The target is a fibronectin type-III domain-containing protein from Clupeocephala.

Target sequence: LLFSTTEFLFTPRGPQMFPCLTYLERNIRVDCEFPATYELPGPYCEYRQDGRLVGSTYPNAVTYVSIEDRRRSNVSLVSPTLCRLTWSPLADEKPFTYTCRVHQGNSWKENSMAVHHSEWSSLKTVRHGFCHW

Starting nanobody, numbered sequentially along the chain: EVQLVESGGGLVQTGDSLRLSCAASGSISSLATMAWFRQAPGKQRELVARVLGDGTANYADFAKVRFTISRDTAKQTVYLQMSSLRPEDTAVYYCAVRDQRGEYWGQGTQVTVSS

This is the structural model for those sequences.
Amino acid sequence: LLFSTTEFLFTPRGPQMFPCLTYLERNIRVDCEFPATYELPGPYCEYRQDGRLVGSTYPNAVTYVSIEDRRRSNVSLVSPTLCRLTWSPLADEKPFTYTCRVHQGNSWKENSMAVHHSEWSSLKTVRHGFCHW
Amino acid sequence: EVQLVESGGGLVQTGDSLRLSCAASGSISSLATMAWFRQAPGKQRELVARVLGDGTANYADFAKVRFTISRDTAKQTVYLQMSSLRPEDTAVYYCAVRDQRGEYWGQGTQVTVSS
Repeated sequence: LLFSTTEFLFTPRGPQMFPCLTYLERNIRVDCEFPATYELPGPYCEYRQDGRLVGSTYPNAVTYVSIEDRRRSNVSLVSPTLCRLTWSPLADEKPFTYTCRVHQGNSWKENSMAVHHSEWSSLKTVRHGFCHW
Repeated sequence: EVQLVESGGGLVQTGDSLRLSCAASGSISSLATMAWFRQAPGKQRELVARVLGDGTANYADFAKVRFTISRDTAKQTVYLQMSSLRPEDTAVYYCAVRDQRGEYWGQGTQVTVSS
């Protein structure tokens, strides 16, 4: 066991977030990778843009997501340690701060990052940040 | 600048074992996820296994029983122990690392399993 259990002088702690652009569809993908605790219930993931819920893996969470956002988002648990949002941006859409929150057992952890998907003006040259994982 | 160098591939017979290694030059975050992918001729690249910075691992279904991923954080090295190899495992195996700065890929190492 490495010092990853490190007595927790620092709790690194929320999930790690990895944005990328899908090649054909040019959707924003935000991977949210987290250590599994294997505590039940869960894991469940929620994604927000500037605080607004846009998707969740909870069974009944769709009622809290606007119809417009539901059409543009797909959220899934890809593996026991990875959630994935795919978001279909509109042209000229401003960047959002994305928050991924992961629930395992009776607790949750989250992380946030600003994601610029306004590469529309340079769509023909967006080579950085294409999804490969 | 991070470079990843895979080693350990080769030609083996069905039922054999191989251990792949991948060492990173340059500093990577201790929180980085390290992974193995593979690509067989004519097929899309697919995840084999990944190991997170805390040591948590997860595997593609085909790999769950026969393959084990591990890492040595001090050496910045990830390993893939492959057992009971089958001809279907023939592919180029790629090491990958992902952290907040980006992702890095090795050149690949060929694994060929003959019957």

All structures were modelled, and computation rather than experiment decided whether an edit strengthened, weakened or maintained binding.

Incorporating A96L+V97Y into the starting nanobody, the initial baseline, was predicted to reduce affinity sharply. In CDR3, A96 had rested against the target's W133, while V97 only grazed it. The mutant could not be placed reliably on the target. The larger side chains may have crowded the tryptophan, but neither edit could be blamed alone.

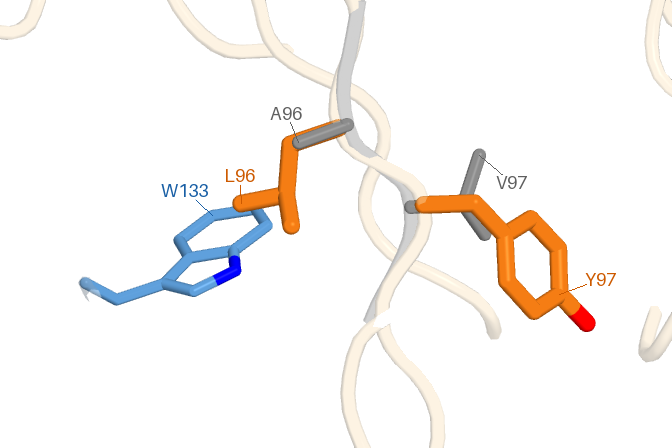
A96L+V97Y overlaid on the earlier pose near target W133, with old side chains in gray, new ones in orange and target residues in blue. Here and below, any dashes link polar atoms that lie close in one sampled model; the description keeps to bonds found in a majority of the models.

The computed outcome of R98G was a severely destabilized complex. This CDR3 arginine had lain against target F18 and W133 and formed a salt bridge with target D31. Glycine offers neither a charge nor a side chain to pack, which probably explains why no dependable binding mode emerged.

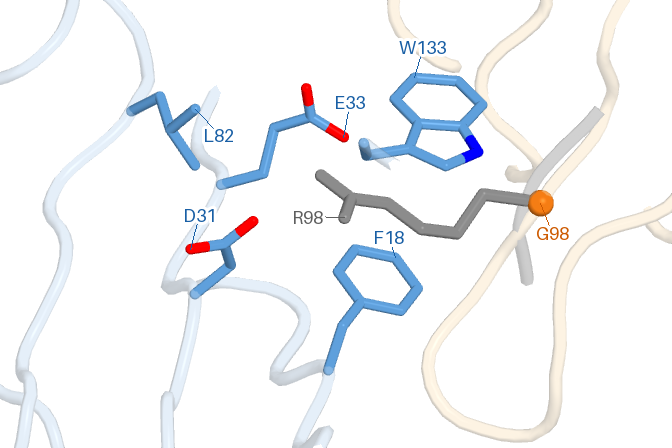
R98G overlaid on the earlier pose, with target F18, D31, E33 and W133.

The T33K mutant was expected to bind far less avidly than the baseline. The binder's T33, in CDR1, had hydrogen-bonded to the target's E33 and fitted against both that glutamate and W133. Lysine might seem a natural partner for an acid, but the model found no convincing pose, suggesting too little room for a long side chain.

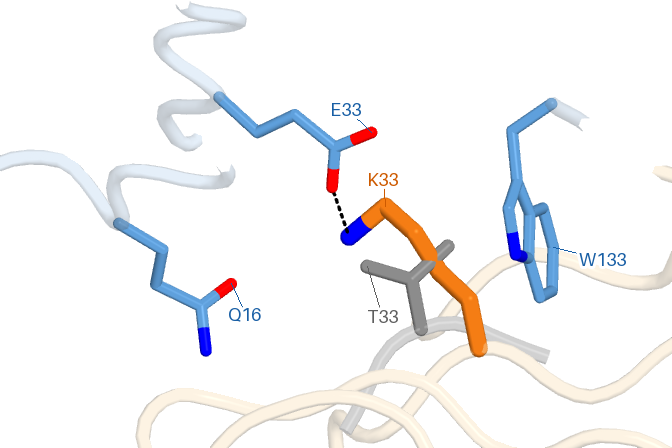
T33K with target Q16, E33 and W133.

Incorporating R50K was predicted to boost affinity, and this mutant became the baseline. In CDR2, lysine preserved the arginine's salt bridge with target E33 but gave up its hydrogen bond to target S79. Elsewhere, binder L31 lost contact with target P12, and binder R98 came near the like-charged target R29. These changes did not explain the gain, though the slimmer cation may have fitted more easily.

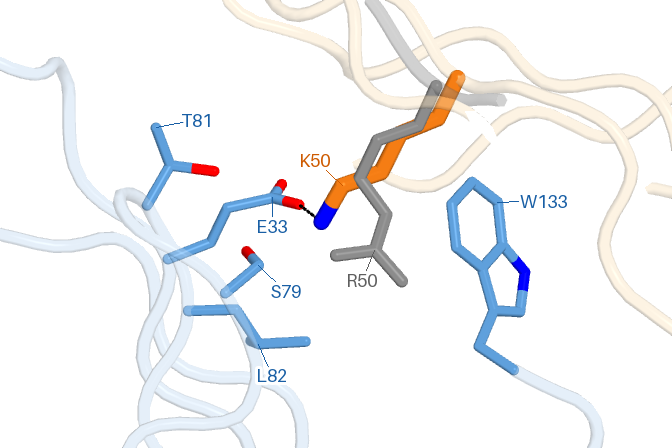
R50K with target E33, S79 and T81.

The modelled outcome of R98K was a major loss of stability. In the new baseline, binder R98 bridged to both D31 and E33 of the target while lying against F18 and W133. Lysine kept the charge yet yielded no trustworthy pose. Arginine's flat guanidinium group can engage several carboxylates and lie along aromatic rings, which lysine probably could not reproduce.

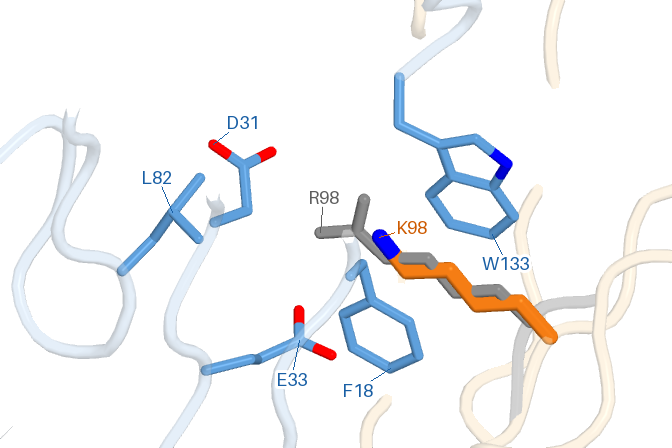
R98K with target F18, D31, E33 and W133.

The N58F mutant was predicted to bind about as well as the baseline and was not kept. In the baseline model, this CDR2 asparagine only brushed target S79 and T81, whereas phenylalanine settled against both and against P80. Binder E103, however, lost its hydrogen bond to target W133. The added packing brought no net benefit.

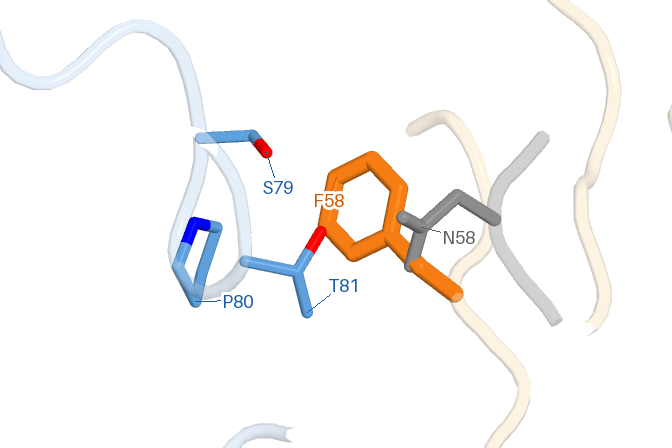
N58F with target S79, P80 and T81.

Incorporating A96T+D99E was expected to raise affinity, and both edits were carried forward. Threonine retained the alanine's packing against target W133 and added a hydrogen bond to it, although binder E103 lost its own bond to that residue. Position 99, also in CDR3, remained at the fringe of target Q16 and F18. The contacts pointed to the small, polar threonine as the likelier contributor, but the edits were not tested separately.

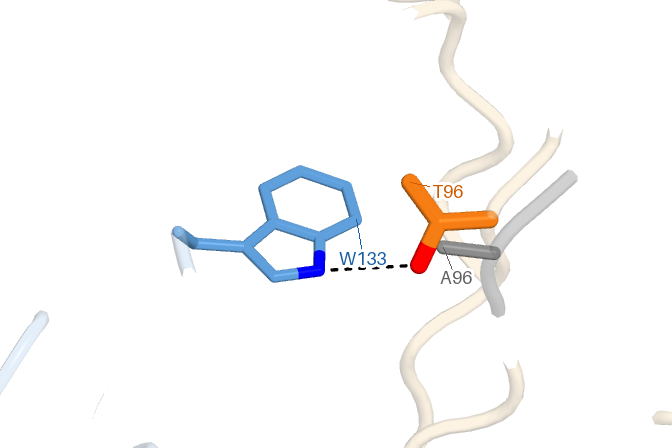
A96T with target W133.

The predicted outcome of D54S+T56Q was a more stable complex, which became the baseline. Both original CDR2 residues had made only glancing contact, D54 with target P35 and A36, and T56 with target Y38 and T81. Serine now sat against P35, while the longer glutamine lay along P35 and A36 and hydrogen-bonded to the A36 backbone. Together they appeared to extend the interface along this target loop.

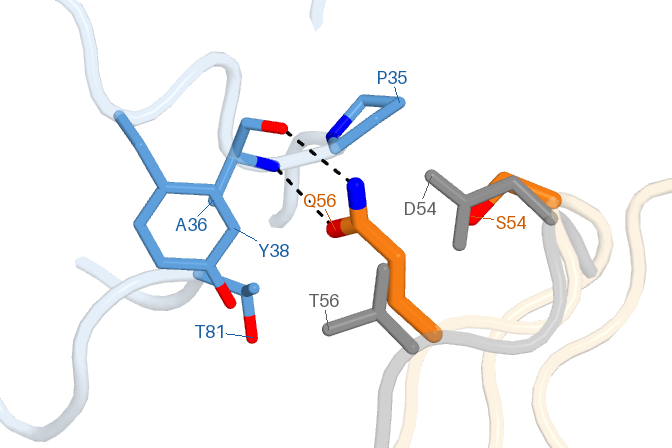
D54S+T56Q with target P35, A36, Y38 and T81.

The R98K mutant, made again on this baseline, was predicted to bind much less avidly. This time a pose was available to inspect. Lysine still touched target F18 and W133, and binder K50 gained contact with W133, but the salt bridges from position 98 to target D31 and E33 were gone. This supported the idea that arginine's geometry mattered as well as its charge.

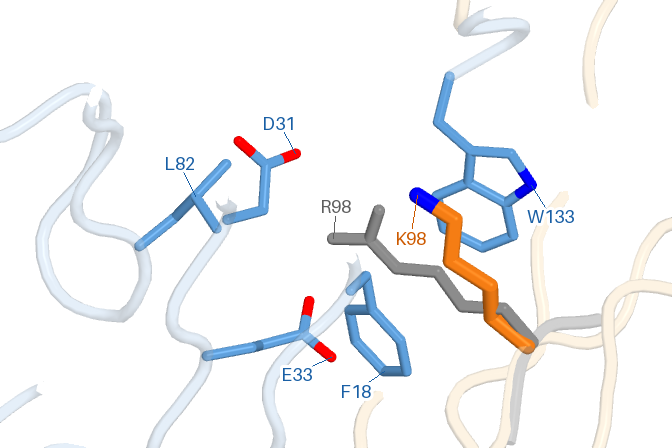
R98K with target F18, D31, E33 and W133.

Incorporating Q56Y+E99Y was computed to lower affinity substantially. Y56 lay against target A36, Y38 and T81, but gave up the glutamine's contact with P35 and its bond to the A36 backbone. Y99 gained packing against target Q16, while neighbouring binder R98 stopped packing against target D31. The new aromatic contacts apparently failed to repay these losses, though each edit's share was unresolved.

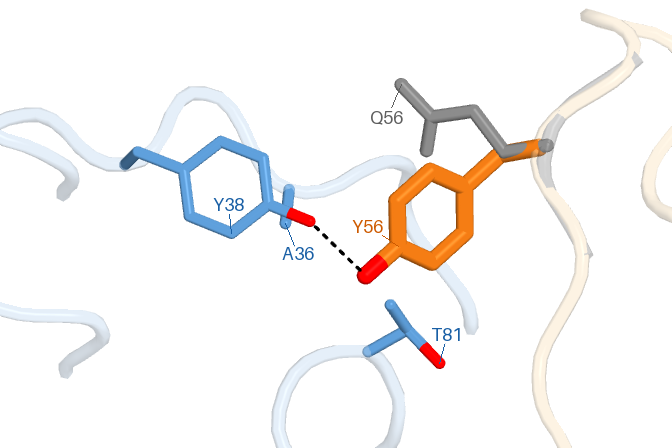
Q56Y with target A36, Y38 and T81, the old binder overlaid on the new pose.

The modelled outcome of T96N was strong destabilization. Like threonine, asparagine touched and hydrogen-bonded to target W133, but binder T33 and E103 both lost their packing against that residue. Other contacts appeared, between binder K50 and W133 and between binder Q100 and target Q16 and the M17 backbone. Threonine's compact shape may therefore have mattered, since a hydrogen bond at position 96 was not sufficient.

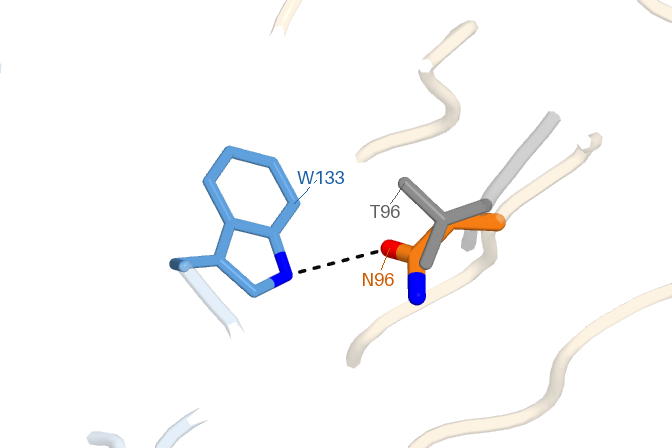
T96N with target W133.

The L52F mutant was expected to bind far more weakly than the baseline. In CDR2, leucine had fitted against target E33 and T81, and phenylalanine reached F34 and P35 as well. Yet binder N58 lost its hydrogen bond to T81, and binder R98 lost its salt bridge to E33. The bulky ring seemed to gain packing by disturbing more valuable polar interactions.

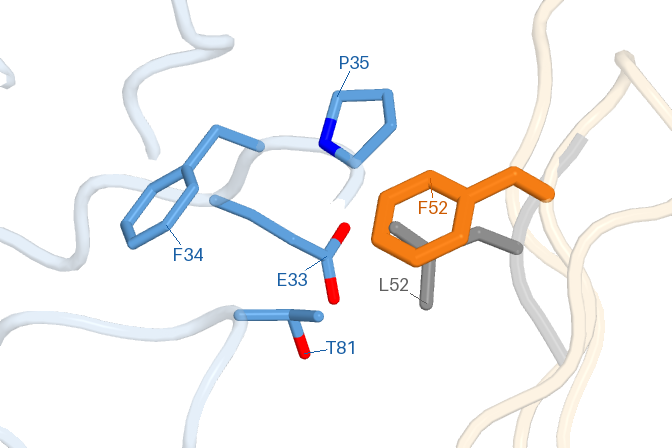
L52F with target E33, F34, P35 and T81.

Incorporating T96D was predicted to cut affinity steeply. Aspartate made no lasting contact with the target, and binder T33 and A35 also lost their packing against target W133. Binder R101, meanwhile, approached the like-charged target R127. A carboxylate is costly to bury, so it was probably a poor fit for the largely nonpolar surroundings of the tryptophan.

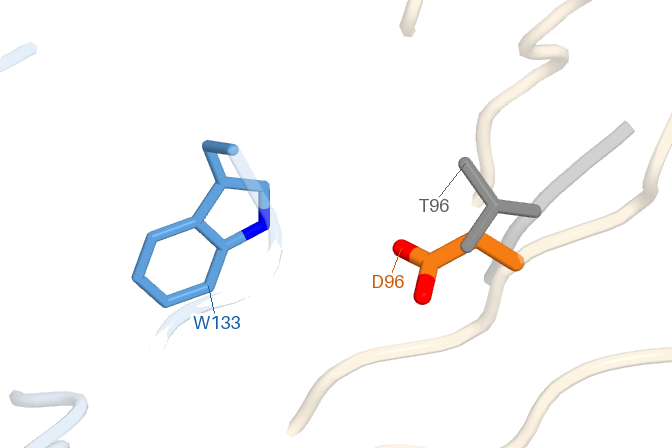
T96D with target W133.

The computed outcome of V97R was a less stable complex, though the loss was smaller than with the preceding edit. Arginine, like valine, hardly reached target W133, and binder L52 lost contact with target T81. The contacts offered little explanation, but an indirect effect on the shape of CDR3 was possible.

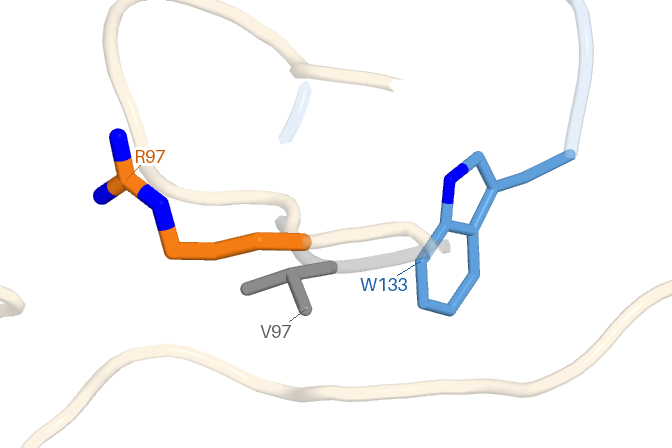
V97R with target W133.

The N58D mutant was predicted to bind more avidly and became the baseline. Asparagine had hydrogen-bonded to target T81 in the preceding baseline, whereas aspartate bonded to both S79 and T81 and also packed against T81. Binder L52 shifted from T81 to target P35, and binder R98 no longer sat close to target R29. A carboxylate is a good acceptor for serine and threonine hydroxyls, which may explain why it helped where phenylalanine had not.

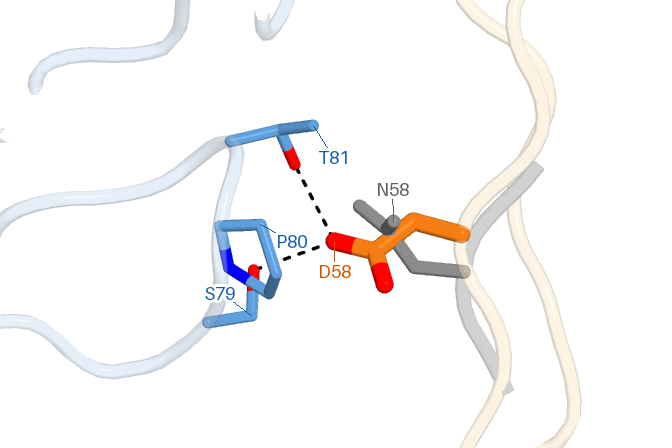
N58D with target S79, P80 and T81.

Incorporating K50D was expected to reduce affinity drastically. Binder K50 had been forming a salt bridge with target E33 and a hydrogen bond with target T81, and the mutant had no credible pose. Reversing the charge probably replaced attraction to E33 with repulsion, consistent with both arginine and lysine having paired with it.

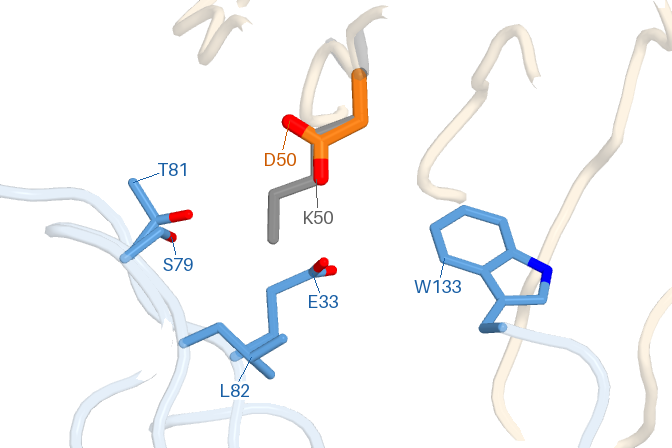
K50D overlaid on the earlier pose, with target E33, S79 and T81.

The predicted outcome of T33R was a greatly destabilized complex, with no well-defined binding mode. The edit removed the threonine that hydrogen-bonded to target E33 and nestled against it and W133. As with lysine, a long cation probably did not fit, particularly with binder K50 and R98 already gathered around the same glutamate.

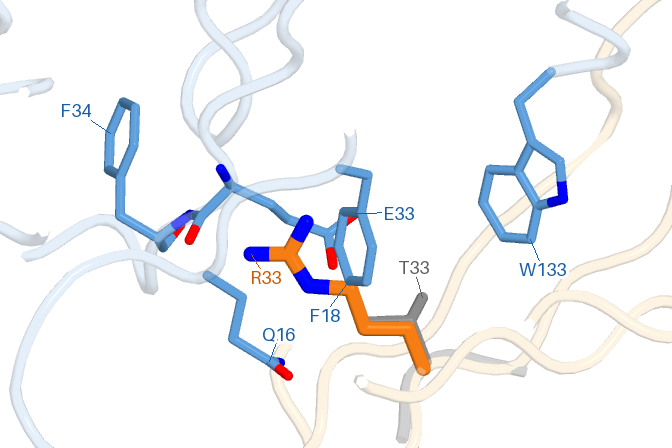
T33R overlaid on the earlier pose, with target Q16, F18, E33, F34 and W133.

The best design overall carried R50K+D54S+T56Q+N58D+A96T+D99E. It had a confidently modelled interface and was predicted to bind far better than the starting nanobody.

Final sequence: EVQLVESGGGLVQTGDSLRLSCAASGSISSLATMAWFRQAPGKQRELVAKVLGSGQADYADFAKVRFTISRDTAKQTVYLQMSSLRPEDTAVYYCTVREQRGEYWGQGTQVTVSS

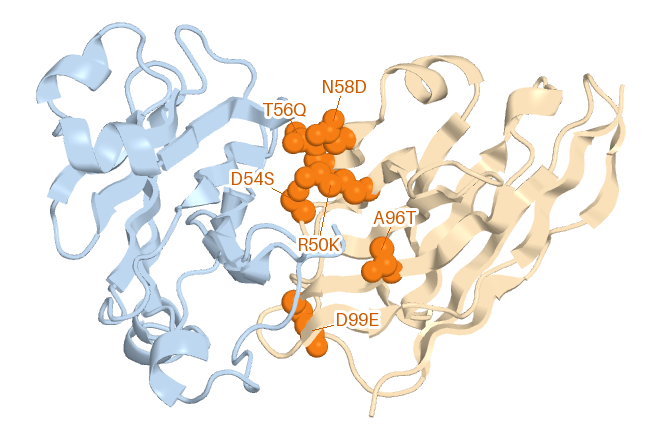
The final complex, with the target in pale blue, the binder in pale orange and side chains that differ from the start as orange spheres.

For this target, the predictions favored a close fit around W133, supplied by binder T33, A35, F37, T96, R98, E103 and W105, with the last two also covering target H132. They favored positive charge facing the target's acidic residues: lysine at binder position 50 for E33, and specifically arginine at 98 for D31 and E33. Binder positions 33 and 96 were best served by threonine, compact and able to hydrogen-bond.

Around this core, the preferred design had leucine at 52 against target E33, F34 and P35, glutamine at 56 reaching the target A36 backbone, and aspartate at 58 engaging the hydroxyls of target S79 and T81. Binder L31 covered target F10 and P12 and made a backbone hydrogen bond to Q16.

The predictions argued against long cations at binder positions 33 and 97, an acid at 50, asparagine or aspartate at 96, and replacing R98 even with lysine. No mutant that introduced an aromatic residue improved predicted binding, so extra bulk was disfavored wherever it came at the cost of the salt bridges and hydrogen bonds already in place.